# Side-chain swaps in a minibinder for molybdopterin synthase

The target is the molybdopterin synthase catalytic subunit from Perkinsus.

Target sequence: MDASSIHISLTHSPLDASAAVEFVTTASGGRAGGVSSFVGVTRRDEGSWKGERVEYLVYEAHESMAEKKMLEIVTTLAAPARHPVLAVYASHRLGRVNVGEASIIITAASVHRRAAIDFVSEAIDLLKAEVPVWKKEVYVSEEGEPSSGLWKENAEWRPDRLGTRTKP

Starting binder: SMNRFERNLEHELRLVKQQLPDPELTADGLELLKMKYLELKDAVAGVEDPEAKAELQALVAEAKANIKEAEVEVARRAQ

Predicted complex (target, then binder):
């Protein structure tokens, strides 16, 4: 898969899932019969701290370090013997991401649906485990007053390294 | 065992550690990693469970060692 079939970005702008699907479909040159997408969205009960709820997340990264790692993961997973996908779009949002907004989109296209589905499933696990993007959770009390304190802003947004799999 | 907050600190510390040996690490990238390291070190200091805290403090020490090595290397490449 060549570089013109891969889109990697980190952006402070809202993510666009329709643009992701359009990119992989177009880059596939009419060969794709399946497109799969994962969209990571901020939940209101992210991190469920007693007496407090998540108001928004803040994502930080050094763009070139994060892009390099994202590209390495995508390229490795897209090897024909592993996942024969035709095109990949992966984008992570930086800065403030409100409840209901997307923080990450990963989309892949393939001739038949299985490769795209399996690619996206494995890719999201590796991207969350290895890409140097740091998440802060910003809470508000049930009385509406913003919480302060670094440890609350660093509270886990995503499962541990094993928790993105379905194992209890 | 670690709770969810403690596992997130472990994960974020490992992310910092993984980037520091990169021979292409820039001065700007190193500065961001140092700032993140300090934030994580402060968060680890607030961990109450002694076993979890000890495990996380070991990662903090490893990250600090990697930062010292990266500072030398980045400075060397800038000359």
């Amino acid at each position: 898969m060549d570089a013109s079939s891969i889109h990697i970005s980190l952006t402070h702008s809202p993510l666009d899932a329709s643009a992701a699907v359009e990119f992989v479909t177009t880059a596939s040159g009419g060969r794709a019969g399946g497109v799969s997408s994962f969209v990571g969205v901020t939940r209101r009960d992210e991190g469920s701290w007693k007496g407090e709820r998540v108001e928004y997340l803040v994502y930080e990264a050094h763009e070139s370090m994060a892009e390099k790692k994202m590209l390495e993961i995508v390229t490795t997973l897209a090897a024909p013997a592993r996942h024969p996908v035709l095109a990949v779009y992966a984008s992570h949002r930086l800065g403030r991401v409100n409840v209901g907004e997307a923080s990450i989109i990963i989309t892949a296209a393939s001739v038949h649906r299985r490769a795209a589905i399996d690619f996206v499933s494995e890719a999201i696990d590796l991207l969350k485990a290895e890409v140097p993007v740091w998440k802060k959770e910003v809470y508000v009390s049930e009385e509406g007053e913003p919480s302060s304190g670094l440890w609350k802003e660093n509270a886990e947004w995503r499962p541990d390294r094993l928790g993105t799999r379905t194992k209890p | 065992s670690m709770n969810r907050f403690e596992r997130n600190l472990e994960h974020e510390l490992r992310l910092v550690k993984q980037q520091l040996p990169d021979p292409e690490l820039t001065a700007d990238g190193l500065e961001l990693l140092k700032m993140k390291y300090l934030e994580l070190k402060d968060a680890v200091a607030g961990v109450e469970d002694p076993e979890a805290k000890a495990e996380l403090q070991a990662l903090v020490a490893e990250a600090k060692a990697n930062i010292k090595e990266a500072e030398v290397e980045v400075a060397r490449r800038a000359q």

All structures here are modeled, so read every effect on binding as a prediction.

## Candidate 1

With R4M, R14E and D22P, the binder ranks lower than the starting design, which remains the template, meaning the best design so far. The swaps remove binder Arg4's like-charge pairing with target Arg43, but also binder Asp22's salt bridge to target Lys68. The bridge may matter more, though no reliable pose supports that inference.

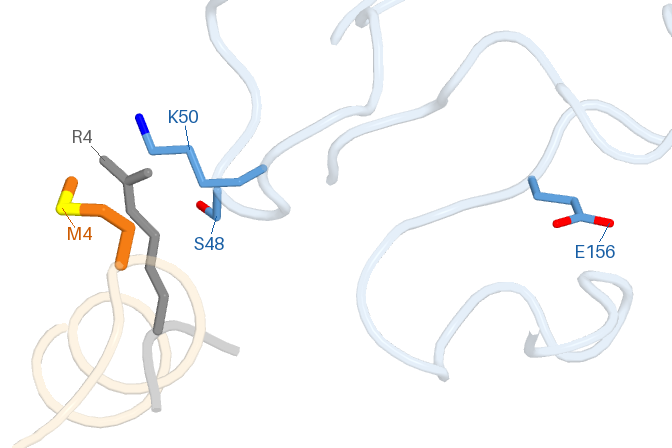
R4M with target Ser48, Lys50 and Glu156; close-ups show old side chains in gray, new ones in orange and target residues in blue. Each close-up shows one of several predicted models, with close polar atoms joined by dashes; a bond that most other predictions lack is treated as absent in the text.

## Candidate 2

N8D, H11D, D22Y and L32N sharply decrease predicted affinity. In the template, binder His11 hydrogen-bonds to the backbone of target Lys128, and binder Leu32 rests against target His62 and Trp134. The new arrangement is uncertain, but aspartate cannot normally donate a hydrogen bond, and polar asparagine may suit those rings poorly.

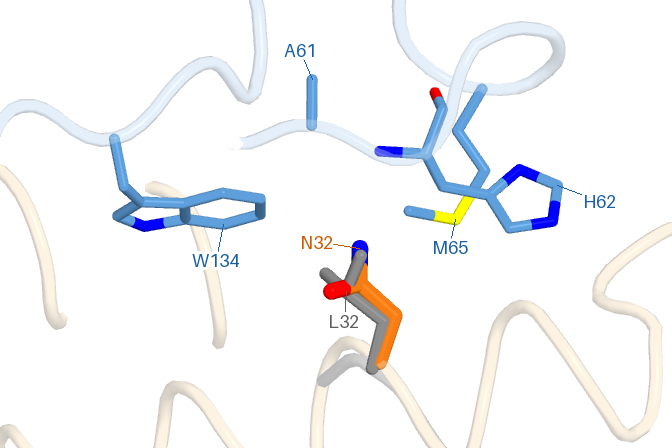
L32N overlaid on the template's pose, with target His62, Met65 and Trp134.

## Candidate 3

Combining R4Q, F5V and G29L leaves the binder far behind in the prediction. Binder Gly29, in helix 2, only grazes target His62 and Met65. Leucine might crowd that spot, but there is no dependable pose to separate the swaps' effects.

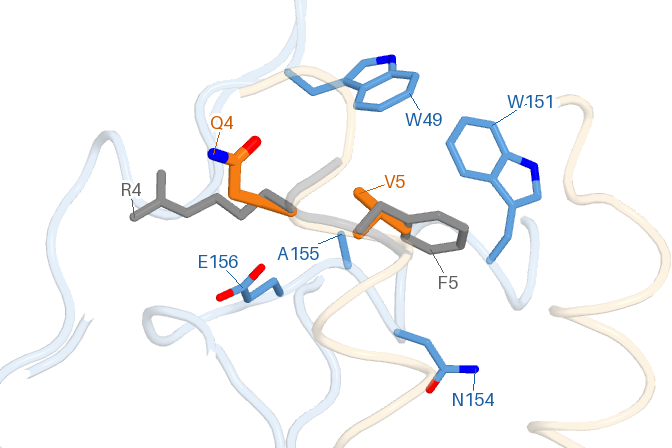
R4Q and F5V overlaid on the template's pose, with target Trp49 and Trp151.

## Candidate 4

The candidate carrying H11L, L33A and E39T ranks far lower, and its placement is unclear. Binder Leu33 normally meets target Met65 and Trp134, while binder Glu39 forms a salt bridge with target Lys136. Losing that bulk, that charge or binder His11's hydrogen bond could each contribute.

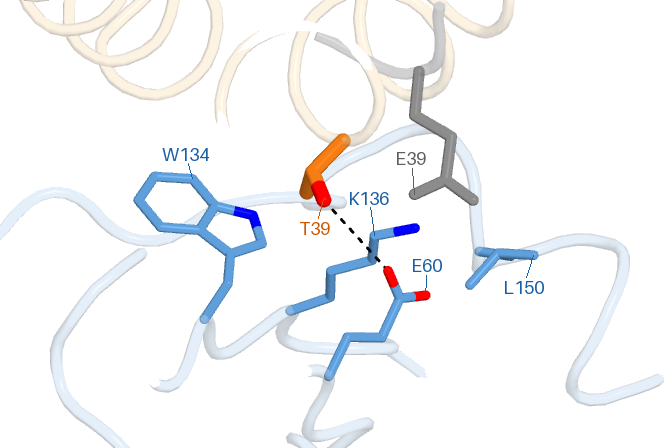
E39T with target Glu60, Trp134 and Lys136.

## Candidate 5

With E12F, Q18K and K36Y, predicted binding is reduced. Binder Glu12 and Lys36 both lie against target Trp134 in the template. Two added rings may be hard to accommodate there, although their contacts are unresolved.

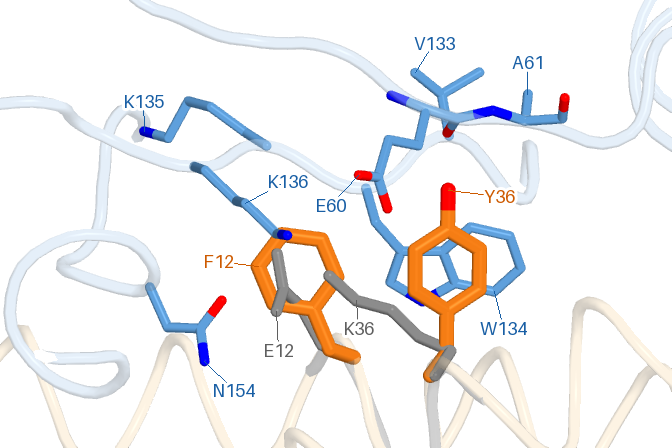
K36Y and E12F overlaid on the template's pose, with target Trp134, Lys135 and Lys136.

## Candidate 6

H11Y, L33V, D42V and A43T together come out far behind in the prediction, without a trustworthy pose. Binder Asp42 and Ala43 have no lasting target contacts, so suspicion falls on altered hydrogen bonding at position 11 and valine's shorter reach from position 33 toward target Met65 and Trp134.

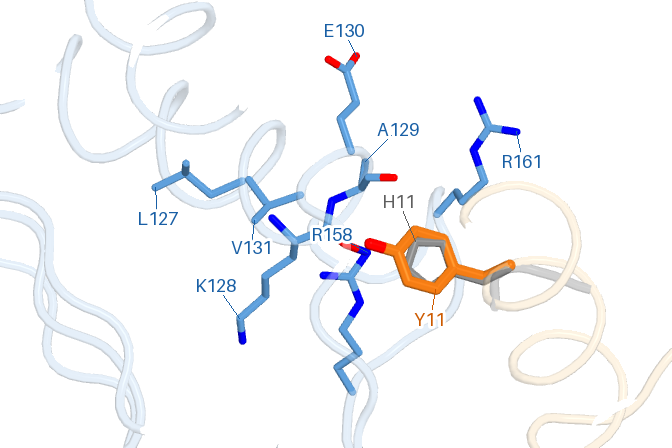
H11Y overlaid on the template's pose, with target Lys128, Ala129 and Glu130.

## Candidate 7

After E12G, D22E, K36V and L40Q, predicted affinity decreases greatly. Binder Glu12 and Lys36, both neighbors of target Trp134, shrink at once. That might leave the ring poorly covered, but the modeled complex is too uncertain to assign blame.

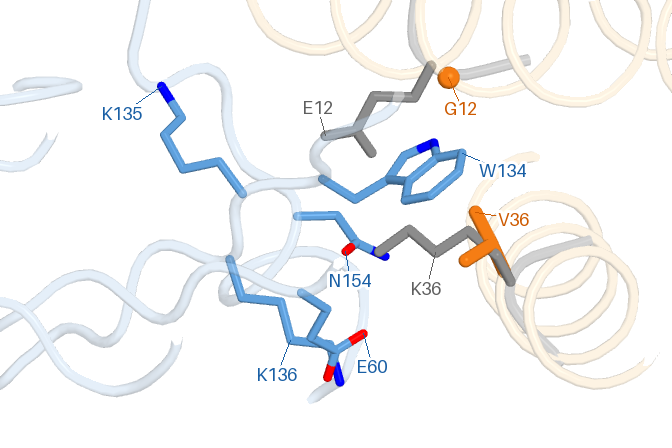
K36V and E12G overlaid on the template's pose, with target Glu60 and Trp134.

## Candidate 8

A binder with E12F, E24W and E39Q ranks far lower. Binder Glu24 and Glu39 pair with target Lys68 and Lys136, respectively. No convincing pose emerges, but neutral replacements cannot keep these salt bridges, which plausibly contributes.

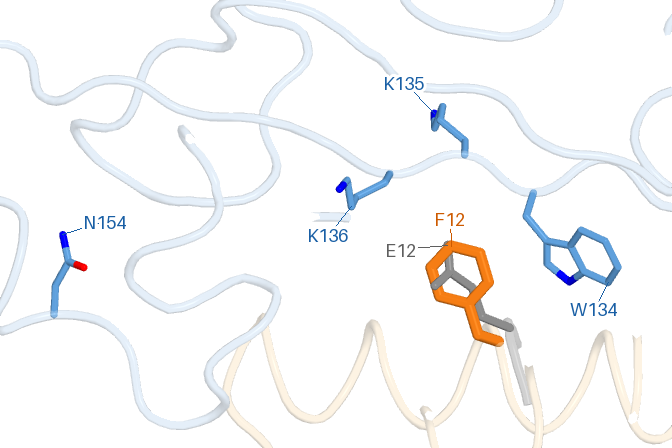
E12F with target Trp134, Lys135 and Lys136.

## Candidate 9

With E24W, L32N and E39I, predicted binding is strongly reduced. The same two acids disappear, along with the binder leucine touching target His62 and Trp134. Placement is again doubtful, so lost charge pairing and nonpolar contact are only likely explanations.

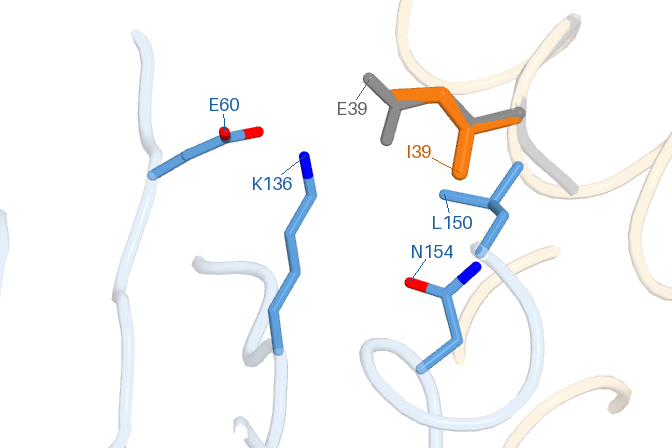
E39I overlaid on the template's pose, with target Glu60 and Lys136.

## Candidate 10

N8Q, H11R and E12Y leave predicted binding about unchanged, so the starting design stays the template. Binder Arg11 keeps the hydrogen bond to target Lys128's backbone but loses contact with target Ala129. Binder Tyr12 still touches target Trp134 and bonds to target Lys135's backbone, though its backbone hydrogen bond to Trp134 is gone. In the shifted pose, binder Leu15 also leaves that tryptophan. The retained contacts may suffice.

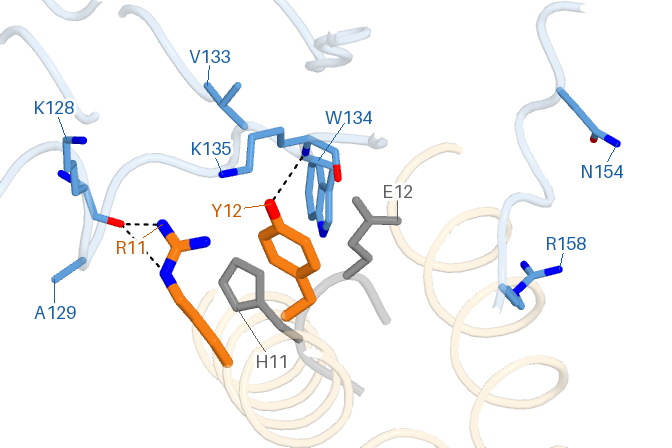
E12Y and H11R with target Lys128, Trp134 and Lys135.

## Candidate 11

Q19M, D28E and E39D decrease predicted affinity. In the template, binder Gln19 sits against target Pro132, and binder Asp28 brushes target His62. The new geometry is unsettled, but a shorter acid at binder position 39 may struggle to reach target Lys136.

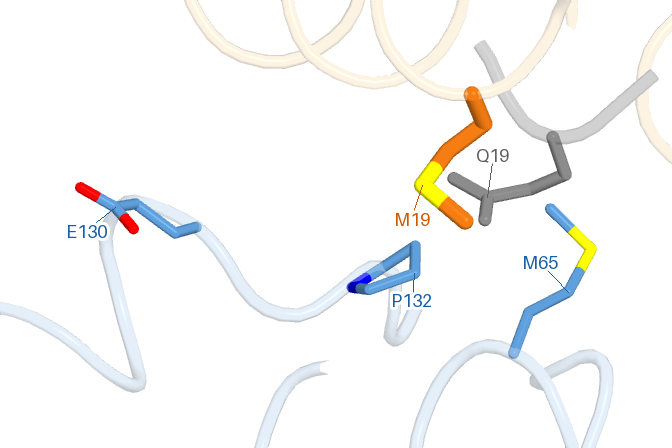
Q19M with target Met65, Glu130 and Pro132.

## Candidate 12

With F5H, E12G, E24D and L32V, the binder ranks far higher and becomes the template. The pose shifts, and binder His5 settles against target Trp49, whereas Phe5 had no steady partner. Binder Gly12 keeps the backbone hydrogen bond to target Trp134 while shedding glutamate's other contacts. Binder Asp24 still pairs with target Lys68, and binder Val32 touches target His62 but no longer Trp134.

A small residue at position 12 may let helix 1 seat better. No swap is isolated, however, and E12G also appears in candidate 7, so context matters.

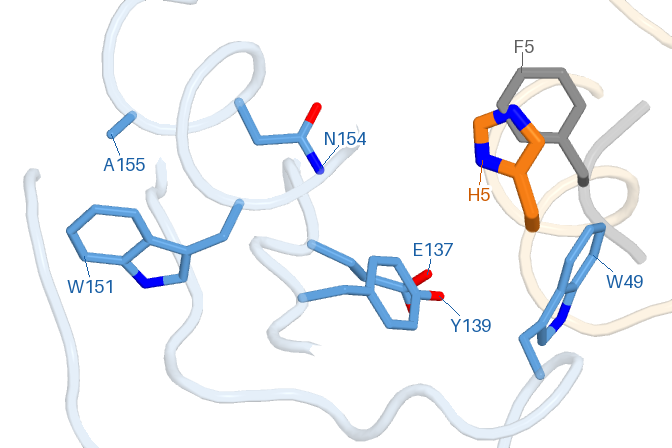
F5H with target Trp49, Tyr139 and Trp151.

## Candidate 13

Adding D22E, T26Q and L38R improves predicted binding, and all three join the template. In the binder's loop, Asp22 paired with target Lys68 alone, while Glu22 also reaches target Lys69, despite approaching target Glu72. That extra reach may explain the gain, as the other two positions have no steady target contact before or after.

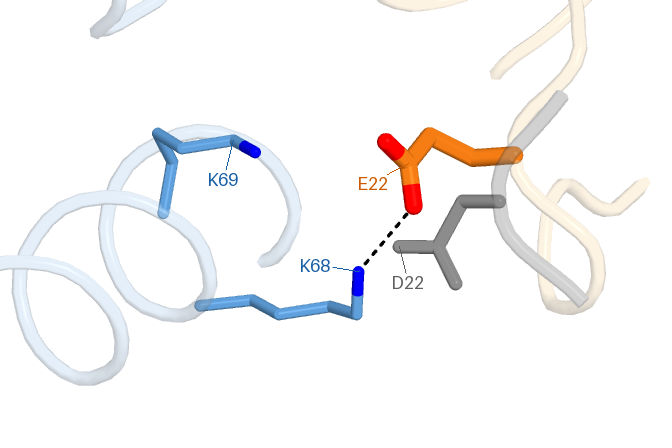
D22E with target Lys68 and Lys69.

## Candidate 14

Q19Y, D24W and E39Y put the candidate far behind in the prediction. Aromatics replace binder Gln19, which now touches target Met65 and Pro132, and two acids paired with target Lys68 and Lys136. Crowding and lost salt bridges are plausible causes, though the pose is unreliable.

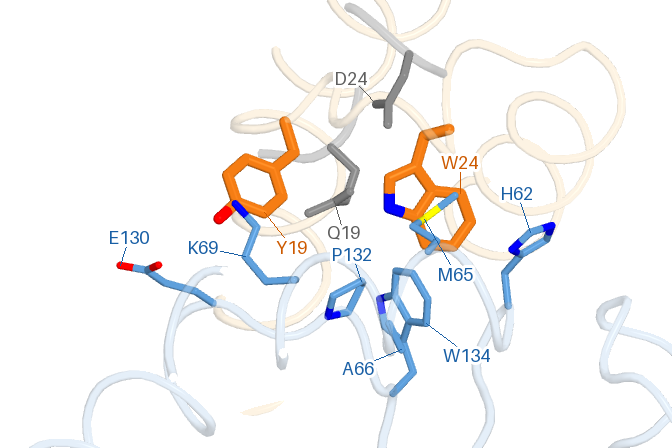
D24W and Q19Y overlaid on the template's pose, with target Met65, Lys69 and Pro132.

## Candidate 15

Under L15P, L25F and M35R, predicted affinity decreases steeply. Binder Leu15 nestles against target Glu130, Pro132 and Trp134, while the other two positions make little or no contact. No clear complex results, but proline probably disrupts both this packing and helix 1, since it lacks a backbone amide hydrogen.

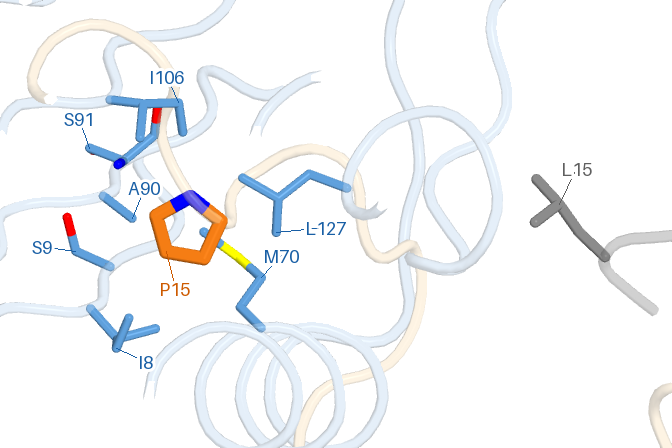
L15P overlaid on the template's pose, with target Met70, Ile106 and Leu127.

## Candidate 16

The set N8E, Q18N and L33F ranks far lower. Binder Glu8 trades a hydrogen bond to target Lys135's backbone for a salt bridge with that lysine, close to target Glu137. Binder Phe33 adds contact with target Pro132, and binder Arg4 pairs with target Glu137 while nearing Lys135. As the pose shifts, however, binder Gln19 loses target Met65 and Pro132, and binder Glu22 loses target Lys68. These losses apparently outweigh the gains.

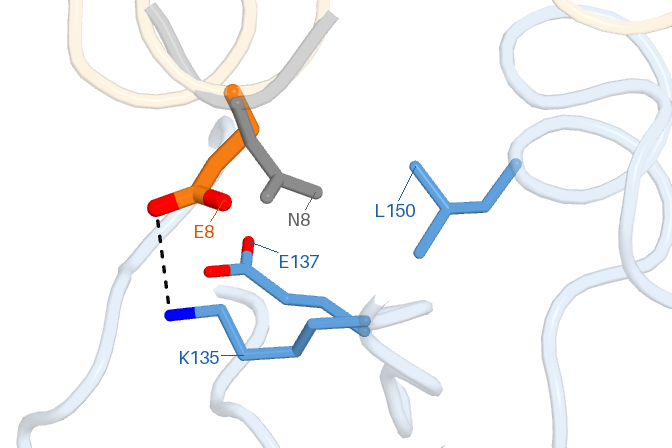
N8E with target Lys135, Glu137 and Leu150.

## Candidate 17

R4N, G12S and V32F come out ahead in the prediction and are kept. Binder Asn4 gives up arginine's contacts with target Glu46 but escapes the like charge of target Arg43. Binder Ser12 preserves the backbone hydrogen bond to target Trp134. Where valine touched only target His62, binder Phe32 also reaches Ala61 and Trp134, and the shifted pose brings binder Leu9 against target Trp151. Fuller packing and less repulsion may both help.

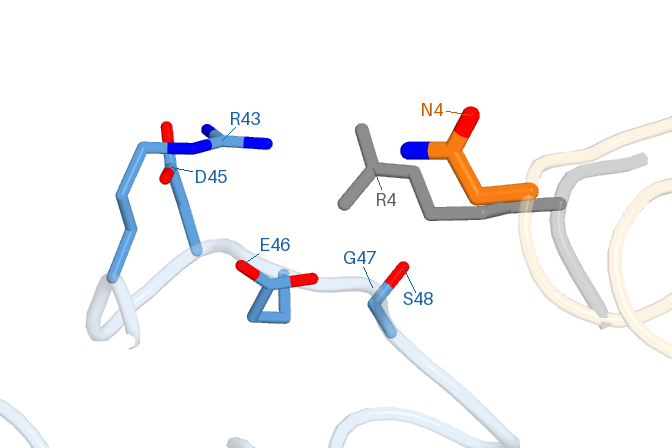
R4N with target Arg43, Glu46 and Gly47.

## What this target wants

Candidate 17 is the best overall, ranking far higher than the start and combining the swaps of candidates 12, 13 and 17.

Final binder: SMNNHERNLEHSLRLVKQQLPEPDLQADGLEFLKMKYRELKDAVAGVEDPEAKAELQALVAEAKANIKEAEVEVARRAQ

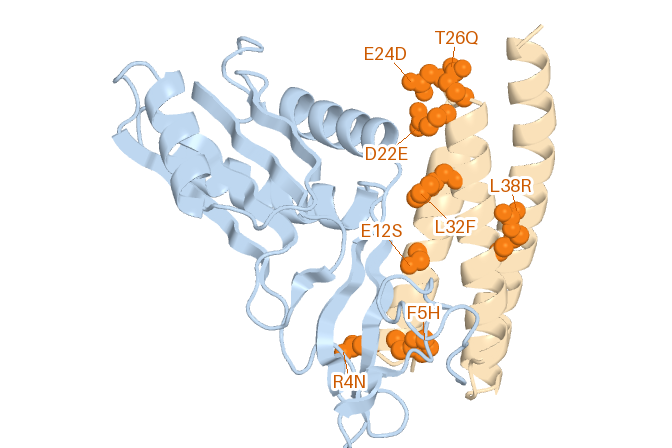
The final complex, with the target pale blue, the binder pale orange and side chains that differ from the start as orange spheres.

The predictions favor nonpolar packing around target Trp134, supplied by binder Leu15, Val16, Phe32, Leu33 and the long side chain of Lys36. They also favor a small residue at binder position 12, whose backbone bonds to that tryptophan, and hydrogen-bonding side chains at 8 and 11 for the backbone of target Lys135 and Lys128. Binder His5 extends the interface to target Trp49, binder Leu9 and Leu40 to target Trp151, and binder Gln19 to target Met65 and Pro132.

Acids are favored at binder positions 22 and 24, facing target Lys68, with glutamate at 39 facing target Lys136.

The predictions disfavor removing those acids, or giving the binder proline at 15, asparagine at 32, or a smaller or bulkier replacement for Leu33. Because every candidate combines swaps, each single-position preference remains an inference.